User: My target is a carrier domain from Chloroflexota, and its site centers on the serine where such domains typically carry their phosphopantetheine arm. I'm starting from a nanobody, with both chains numbered sequentially.
Target sequence: MDRTKELTNFVESELAKGRKSNIKPDDDLLSEGIIDSLGILQLVSFIEEKFNIQVDDEDVVLENFQSIASLNNFLSAK
Starting nanobody: QVQLVESGGALVQPGGSLRLSCAASGFTGFILEARWYRQAPGKEREWVAGMRLLRGTTSYEDSVKGRFTISRDDARNTVYLQMNSLKPEDTAVYYCNVRILREYWGQGTQVTVSS

Predicted complex (target, then binder):
């Protein structure tokens, strides 16, 4: 299941709050400062609520949260 | 499993300094927040300082502002509390708290400020 559009919309509107638009799937969300610690917590809440997917502590790693594409791949494996 | 080990607590005279350490191990995810709490005898545990590890935002309880500094060493996955100008009122057991999605607590380290 491809959730790229929904994840991108959430990150742009709720986490970046107009500071960054047109986020591409491979853009680095962490090193470019698009999301921070609070952003990851909010993103996980969105994922659990919107997609009914449980995210655990061991899932909160760079390779899953670095980009929209990485996150979509992680969620698809769930 | 996640383990937190606090160290650095000691007996110190008023006006002295201590550095507390909280070494975190046994986890695979990012620590997103780190906090220090303290509990004096007969009192409830109270928040002292906090840090968001992505982007480095720090915050402090009013009575410790300017005296205490929370910091981290990314290479050692360790959180510190530098405590300067210590007062008898700072006497307490100090607890490290870290958060990935869930919170984890250490067992505490005793700080005693007394002449």
């Amino acid at each position: 299941m491809d959730r790229t559009k929904e994840l991108t919309n959430f990150v742009e509107s709720e986490l970046a709050k107009g500071r960054k638009s047109n986020i591409k799937p491979d853009d680095d969300l962490l090193s470019e400062g698009i999301i921070d610690s609070l952003g990851i917590l909010q993103l996980v809440s969105f994922i659990e609520e919107k997609f009914n997917i449980q995210v655990d502590d061991e899932d909160v790693v760079l390779e899953n949260f670095q980009s929209i594409a990485s996150l979509n791949n992680f969620l698809s494996a769930k | 499993q996640v383990q937190l080990v606090e160290s650095g607590g000691a007996l110190v005279q008023p006006g002295g300094s201590l550095r507390l350490s909280c070494a975190a191990s046994g986890f695979t995810g990012f620590i997103l927040e780190a906090r220090w709490y303290r509990q004096a005898p007969g009192k409830e545990r109270e928040w002292v300082a906090g840090m968001r590890l992505l982007r480095g935002t720090t915050s402090y309880e009013d009575s410790v502002k300017g005296r205490f500094t929370i910091s981290r060493d990314d290479a050692r996955n360790t959180v510190y509390l530098q405590m300067n100008s210590l007062k008898p009122e700072d006497t307490a057991v100090y607890y490290c708290n870290v958060r990935i999605l869930r919170e984890y607590w250490g067992q505490g380290t005793q700080v005693t400020v007394s002449s």
How does the nanobody meet that serine, Ser37 of the target?

Reply: Mostly through backbone hydrogen bonds from binder residues Leu32 in CDR1 and Leu54 in CDR2. Around them, the binder's Phe30 lies on the target's Leu30, Val60, Val61 and Leu62, while Leu101 in CDR3 fills a patch formed by Val44, Val55 and Val60. Binder residues Leu101, Arg102 and Tyr104 also hydrogen-bond to the target's Asp57. These structures and all the binding outcomes are computed, not measured, and may be mistaken. Each variant starts from the best design so far, and its substitutions are kept only if binding is predicted to improve.

User: What's the binding verdict on leucine 54 to isoleucine?

Reply: Favorable: stronger binding is predicted, so Ile54 is carried forward. In CDR2, Leu54 touches the target's Asp36, Ser37 and Ile40 and makes a backbone hydrogen bond to Ser37. Ile54 gives up Ile40 but gains a second hydrogen bond with Ser37, backbone to backbone. Both side chains are hydrophobic and equal in size, so the branched shape probably matters more than greasiness.

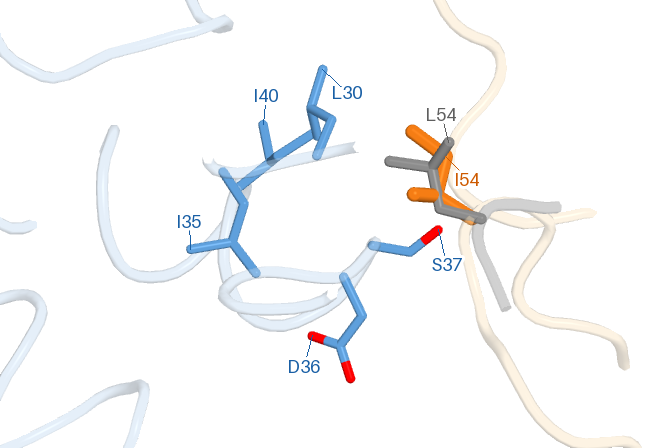
Leucine 54 to isoleucine beside the target's Asp36, Ser37 and Ile40, with the old side chain gray, the new one orange and target residues blue. Only one of the repeated predictions is pictured each time, with dashes for its possible hydrogen bonds; some don't hold up in repeat predictions, and the text doesn't count them.

User: Would you label the variant with arginine 99 to valine and leucine 101 to histidine a gain, a loss or neutral for binding?

Reply: A loss, and a large one by prediction; the best design so far stands. Both residues are in CDR3. Arg99 lies against the target's Leu41, and Leu101 sits among Val44, Val55, Asp56, Asp57 and Val60, with a backbone hydrogen bond to Asp57. The model finds no reliable placement for the variant, so its new contacts can't be read. Polar histidine probably suits the valine patch poorly, but the two substitutions aren't separated.

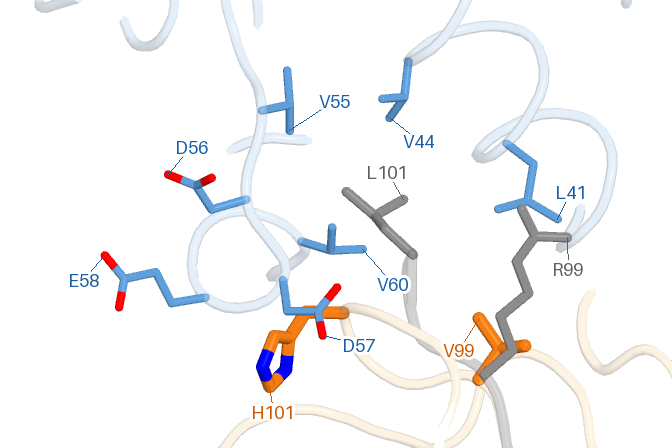
Arginine 99 to valine and leucine 101 to histidine, laid onto the earlier design's pose near the target's Leu41, Val44, Val55, Asp57 and Val60.

User: Does the binder bind the target better with phenylalanine 30 to methionine?

Reply: No, much worse by prediction, so Phe30 stays. This CDR1 residue covers the target's Leu30, Ile40, Val60, Val61 and Leu62 and shares a backbone-to-backbone hydrogen bond with Val60. With Met30, the predicted binding arrangement is no longer trustworthy. The contacts don't explain why: methionine is hydrophobic too, and could in principle cover the same patch.

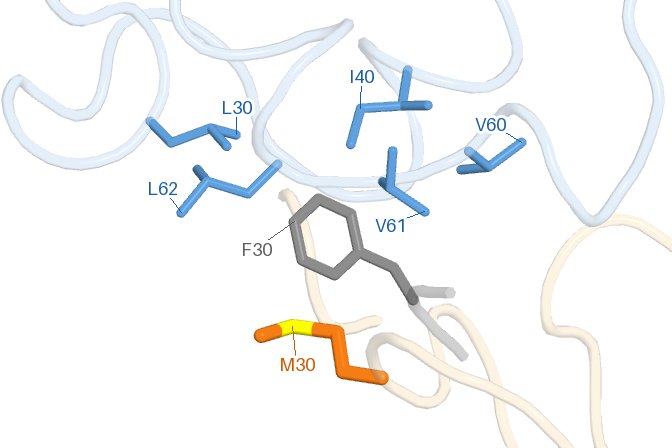
Phenylalanine 30 to methionine, laid onto the earlier design's pose over the target's Leu30, Ile40, Val60, Val61 and Leu62.

User: What's the verdict on arginine 52 to valine together with isoleucine 54 to glutamine?

Reply: Unfavorable: weaker binding is predicted, and neither substitution is kept. In CDR2, Val52 still touches the target's Leu38, as Arg52 did. Gln54 stays near Asp36 and Ser37 but loses the backbone-to-backbone hydrogen bond with Ser37, and the binder's Leu53 loses its own backbone bond there. Arg55 swaps its contact with the target's Gly33 for a salt bridge with Asp36. Fewer hydrogen bonds to Ser37 may explain the loss, though the pair can't be split.

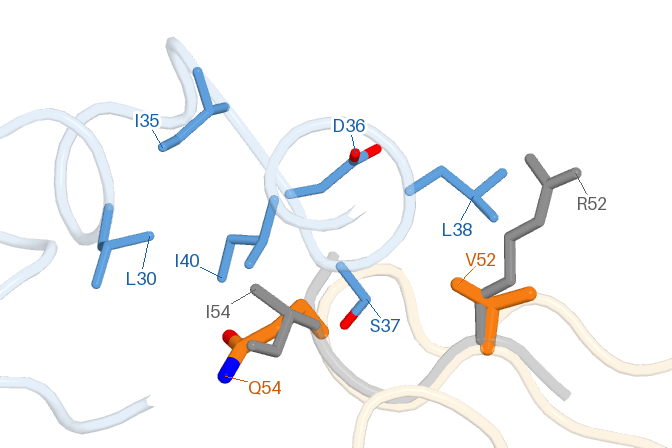
Arginine 52 to valine and isoleucine 54 to glutamine near the target's Asp36, Ser37, Leu38 and Ile40.

User: Is the variant with leucine 53 to glycine and isoleucine 100 to valine a gain, a loss or neutral?

Reply: A large predicted loss; the best design so far is unchanged. Leu53, in CDR2, offers a backbone hydrogen bond to the target's Ser37, while Ile100, in CDR3, rests on Asp57 and Val60. The variant has no dependable predicted pose. Glycine makes a backbone more flexible, which may unsettle the CDR2 loop, but this test doesn't show which substitution is responsible.

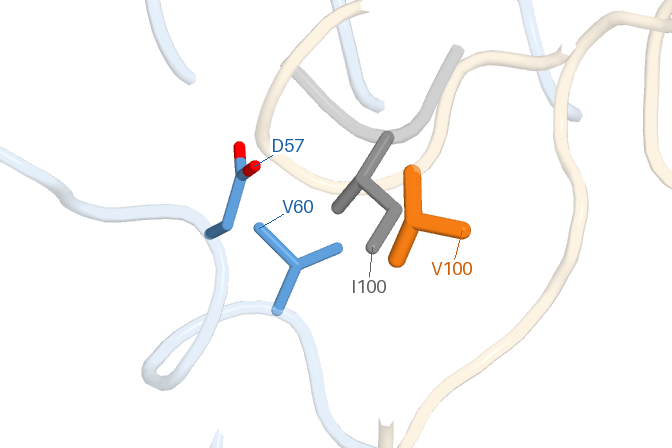
Isoleucine 100 to valine, laid onto the earlier design's pose beside the target's Asp57 and Val60.

User: Does binding improve with phenylalanine 30 to isoleucine plus arginine 52 to serine?

Reply: No, it is predicted to be far worse, and both original residues remain. Phe30 covers the target's Leu30, Ile40, Val60, Val61 and Leu62; Arg52 lies along Leu38. Neither replacement can be placed with confidence. Isoleucine is hydrophobic but smaller than phenylalanine, so it may leave the patch underfilled. The serine could equally be at fault.

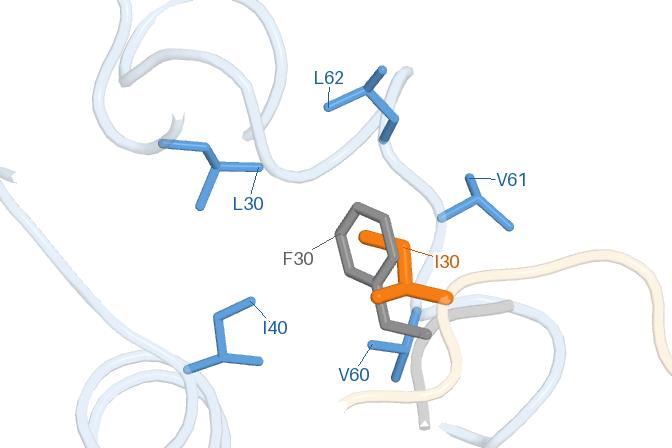
Phenylalanine 30 to isoleucine near the target's Leu30, Ile40, Val60, Val61 and Leu62.

User: What's the verdict on isoleucine 100 to asparagine, by itself?

Reply: Unfavorable: much weaker binding is predicted, so Ile100 stays. Its hydrophobic side chain sits against the target's Asp57 and Val60. With Asn100, the model can't settle on a believable complex. As the only change, asparagine carries the blame here, probably because a polar amide is a poor partner for Val60.

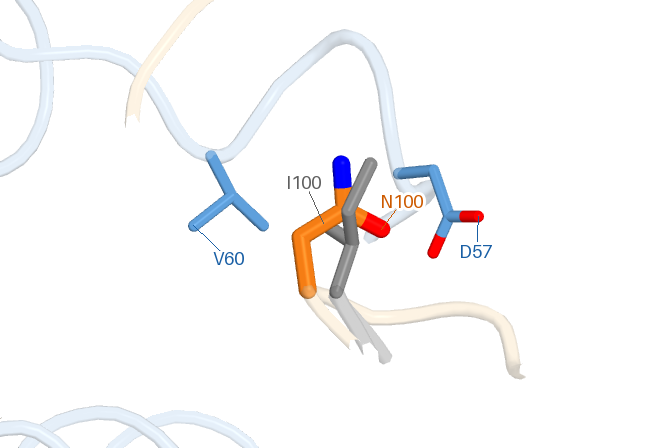
Isoleucine 100 to asparagine, laid onto the earlier design's pose beside the target's Asp57 and Val60.

User: And glycine 29 to alanine with isoleucine 100 to valine: gain, loss or neutral?

Reply: A predicted gain, and both substitutions are carried forward. In CDR1, Gly29 only grazes the target's Val60 and Val61, whereas Ala29 makes proper contact with Val60. Val100 keeps Ile100's contacts with Asp57 and Val60. Phe30 loses its touch on Ile40. Alanine's added methyl group may help against Val60, but the pair was tested together, so neither gets sole credit.

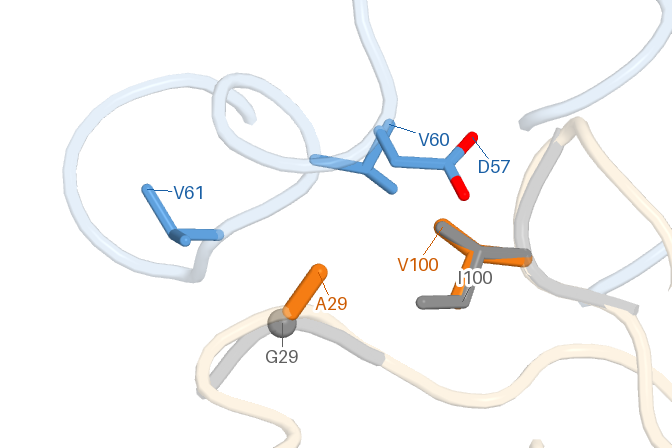
Glycine 29 to alanine and isoleucine 100 to valine beside the target's Asp57, Val60 and Val61.

User: Does the binder do better with leucine 32 to phenylalanine and leucine 53 to isoleucine?

Reply: No, far worse by prediction, and both leucines stay. Leu32 touches the target's Ser37, Ile40 and Leu41, and both leucines give backbone hydrogen bonds to Ser37. The variant's predicted pose is too uncertain to show what replaces them. Phenylalanine may be too bulky for Leu32's place, though the change at 53 could also contribute.

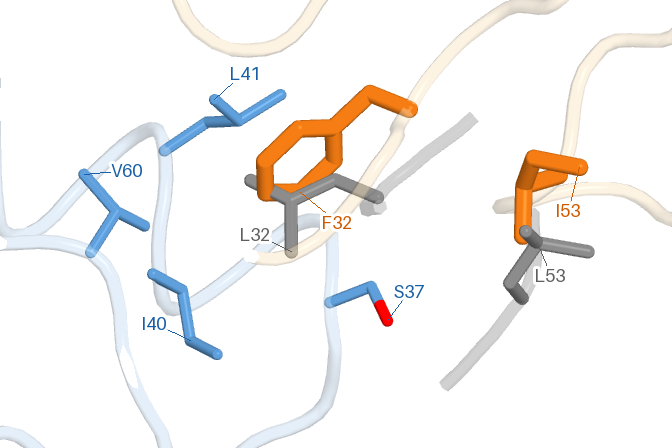
Leucine 32 to phenylalanine and leucine 53 to isoleucine near the target's Ser37, Ile40, Leu41 and Val60.

User: What's the verdict on four together: phenylalanine 30 to tyrosine, leucine 53 to phenylalanine, arginine 55 to tyrosine and arginine 102 to methionine?

Reply: Unfavorable, with a large predicted drop in binding; none is kept. They disturb Phe30's hydrophobic cover over the target's Leu30, Val60, Val61 and Leu62, Leu53's backbone bond to Ser37, Arg55's contact with Gly33, and Arg102's contact and backbone bond with Asp57. No firm pose emerges. Methionine also removes a polar group beside Asp57, a possible factor, but four changes at once can't be ranked.

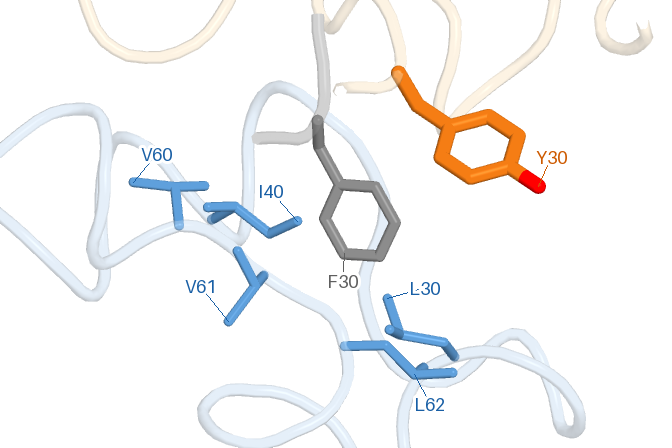
Phenylalanine 30 to tyrosine, laid onto the earlier design's pose over the target's Leu30, Ile40, Val60, Val61 and Leu62.

User: Would arginine 52 to tyrosine, leucine 53 to methionine, valine 100 to tyrosine and tyrosine 104 to arginine be a gain, a loss or neutral?

Reply: A loss, again large by prediction, so the best design so far holds. Arg52 touches the target's Ser37 and Leu38, Leu53 bonds to Ser37 through its backbone, Val100 sits on Asp57 and Val60, and Tyr104 hydrogen-bonds to Asp57. The model offers no credible arrangement for the variant. Tyrosine is much larger than valine and may not fit at 100, but the blame can't be divided.

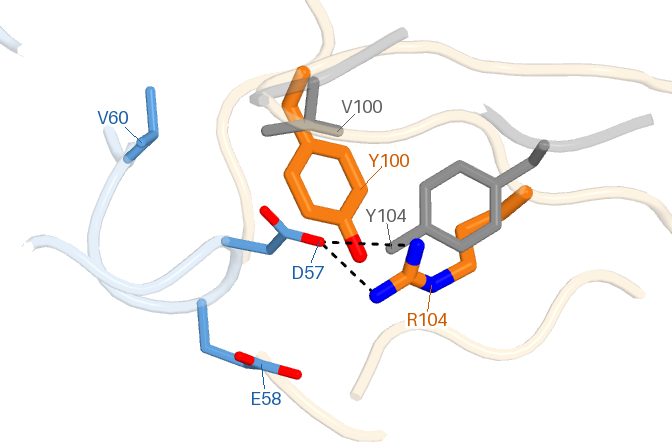
Valine 100 to tyrosine and tyrosine 104 to arginine near the target's Asp57, Glu58 and Val60.

User: Does binding get better with phenylalanine 30 to lysine and leucine 101 to arginine?

Reply: No, the prediction is far worse, and neither is adopted. Phe30 covers the target's Leu30, Val60, Val61 and Leu62, while Leu101 lies among Val44, Val55, Asp56, Asp57 and Val60. The variant's position on the target can't be predicted reliably. Putting positive charges against two hydrophobic patches is the likely problem, even with Asp56 and Asp57 nearby. Which one costs more is unknown.

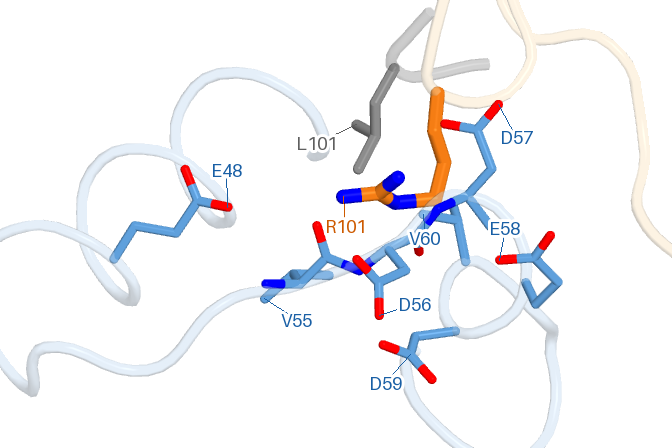
Leucine 101 to arginine, laid onto the earlier design's pose near the target's Val55, Asp56, Asp57 and Val60.

User: What's the verdict on arginine 52 to phenylalanine, isoleucine 54 to tyrosine, arginine 55 to aspartate and valine 100 to histidine?

Reply: Unfavorable: much weaker binding is predicted, and all four are dropped. Three sit in CDR2, where Arg52 touches the target's Ser37 and Leu38, Ile54 bonds twice with Ser37, and Arg55 meets Gly33. Val100 rests on Asp57 and Val60. No trustworthy pose replaces these contacts. Two large aromatic rings may crowd the Ser37 side, but the test can't isolate them.

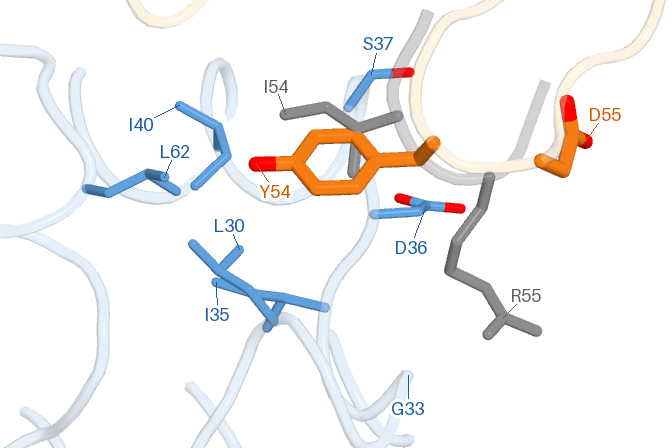
Isoleucine 54 to tyrosine and arginine 55 to aspartate near the target's Gly33, Asp36, Ser37 and Ile40.

User: Is arginine 52 to tryptophan, on its own, a gain, a loss or neutral?

Reply: A large predicted loss, so Arg52 stays. This time the contacts are readable. Trp52 keeps the target's Ser37 and Leu38 and adds Leu41, yet Leu53 loses its backbone hydrogen bond to Ser37, and Ile54 loses its backbone-to-backbone one. The bulky ring probably gains surface at the expense of the loop's hydrogen bonds.

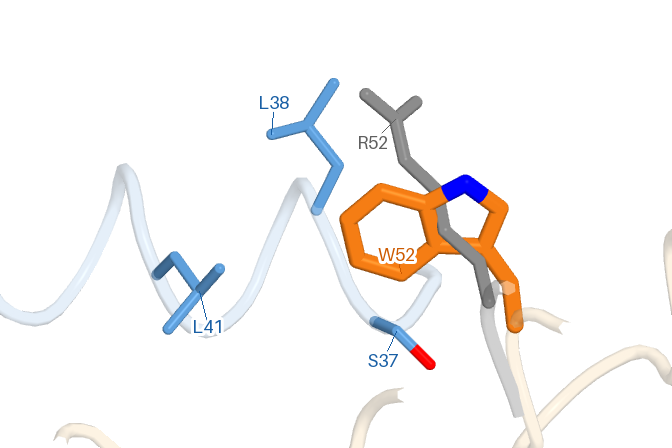
Arginine 52 to tryptophan beside the target's Ser37, Leu38 and Leu41.

User: Does the binder bind better with isoleucine 54 to leucine?

Reply: No, worse by prediction, and Ile54 is retained. Leu54 still touches the target's Asp36 and Ser37 and keeps one backbone hydrogen bond to Ser37, but the backbone-to-backbone one disappears. Arg55 also loses its contact with Gly33. This single change agrees with the earlier reverse substitution: the branched side chain seems to suit this loop better.

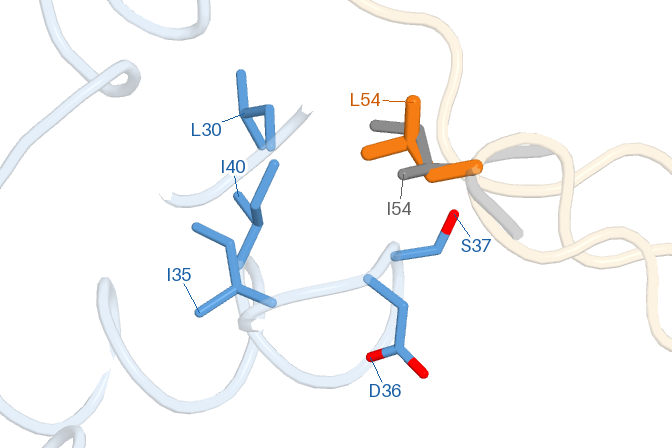
Isoleucine 54 to leucine beside the target's Asp36, Ser37 and Ile40.

User: What's the verdict on phenylalanine 30 to tyrosine alone?

Reply: Unfavorable, with much weaker binding predicted; Phe30 remains. Tyr30 keeps the backbone hydrogen bond with the target's Val60 but loses the side-chain contacts with Leu30, Val60, Val61 and Leu62. Ile54 also loses its backbone-to-backbone bond with Ser37. Leu32 newly touches Val60, and Arg102 forms a salt bridge with Asp57, evidently without compensating. Tyrosine's polar hydroxyl is probably unwelcome in this greasy patch.

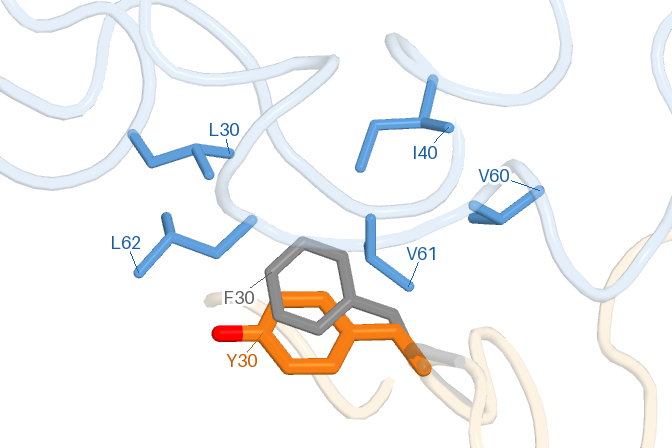
Phenylalanine 30 to tyrosine near the target's Leu30, Ile40, Val60, Val61 and Leu62.

User: Would phenylalanine 30 to methionine with arginine 52 to aspartate be a gain, a loss or neutral?

Reply: A predicted gain, and both are carried forward. Met30 keeps all of Phe30's contacts with the target's Leu30, Val60, Val61 and Leu62, plus the backbone bond with Val60. Asp52 gives up Leu38, but its side chain hydrogen-bonds to both the side chain and backbone of Ser37. Those bonds may outweigh its like charge near Asp36 and the loss of backbone bonds to Ser37 from Leu32, Leu53 and Ile54. Met30 failed alone in an earlier background, so the credit belongs to the pair.

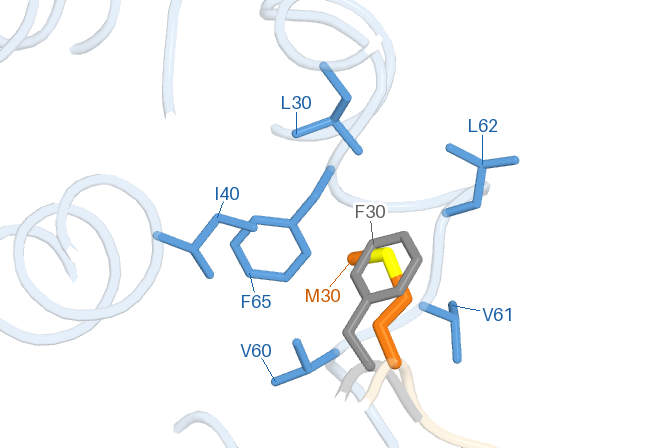
Phenylalanine 30 to methionine over the target's Leu30, Val60, Val61, Leu62 and Phe65.

User: Does binding improve with glutamate 33 to leucine, arginine 55 to serine, leucine 101 to isoleucine and arginine 102 to asparagine?

Reply: Yes, better by prediction, and all four are kept. Leu33, in CDR1, settles on the target's Ser37 and Leu38, where Glu33 hardly made contact. Ile101 preserves every contact of Leu101. Asn102 keeps the backbone bond to Asp57 and adds one from its side chain. Ser55 gives up Arg55's hydrogen bond to Gly33's backbone and most of its contact with Asp36. Leu32 and Ile54 gain backbone bonds to Ser37. Hydrophobic Leu33 facing Leu38 may help, but the four share the credit.

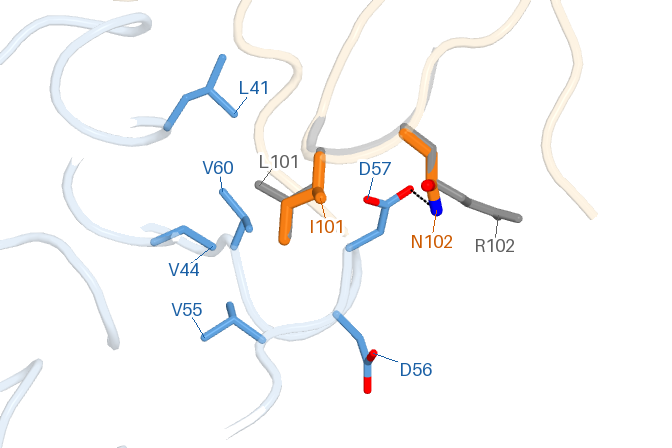
Leucine 101 to isoleucine and arginine 102 to asparagine near the target's Val44, Val55, Asp56, Asp57 and Val60.

User: Which design finishes as the overall best?

Reply: This last variant does. It is predicted to bind far more strongly than the starting nanobody, with a confidently modelled interface.
Final nanobody: QVQLVESGGALVQPGGSLRLSCAASGFTAMILLARWYRQAPGKEREWVAGMDLISGTTSYEDSVKGRFTISRDDARNTVYLQMNSLKPEDTAVYYCNVRVINEYWGQGTQVTVSS

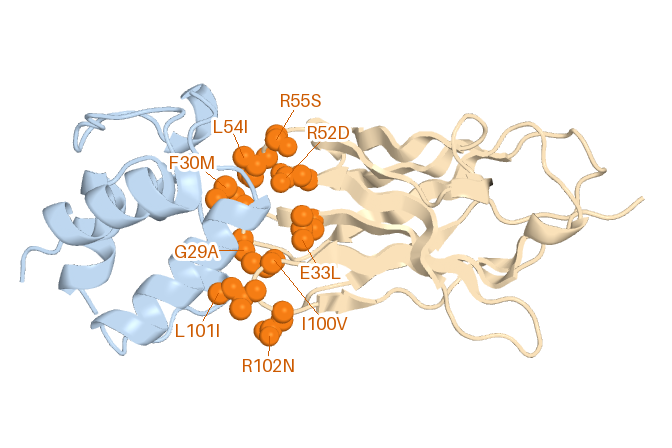
The whole final complex, with the target pale blue, the binder pale orange and the side chains changed from the start shown as orange spheres.

User: So what does this target want from a binder?

Reply: The predictions favor hydrophobic side chains around a polar center. At binder position 30, the patch of Leu30, Val60, Val61 and Leu62 accepts phenylalanine, or methionine in the right background; tyrosine alone is strongly disfavored, and lysine and isoleucine fail in company. Position 101 favors leucine or isoleucine among the target's valines, while histidine and arginine appear only in losing combinations. Position 100 favors valine or isoleucine against Val60, and asparagine is clearly poor. Alanine at 29 and leucine at 33 look helpful, though neither was tested alone.

Around the target's Ser37, backbone hydrogen bonds from the binder's loops matter. Position 54 favors isoleucine over leucine, in both directions tested. Position 52 favors aspartate, tested alongside Met30, and disfavors bulky tryptophan. Keeping leucine at 32 and 53 is prudent, since every variant changing them loses, though always with other substitutions. Position 55 seems less demanding, as serine is tolerated with little contact.

At the target's Asp57, the predictions favor asparagine at 102, within its winning group, and retaining Tyr104 for its hydrogen bond. Overall, avoid polar or charged groups against the valine and leucine patches, and avoid bulk that costs the loops their bonds to Ser37.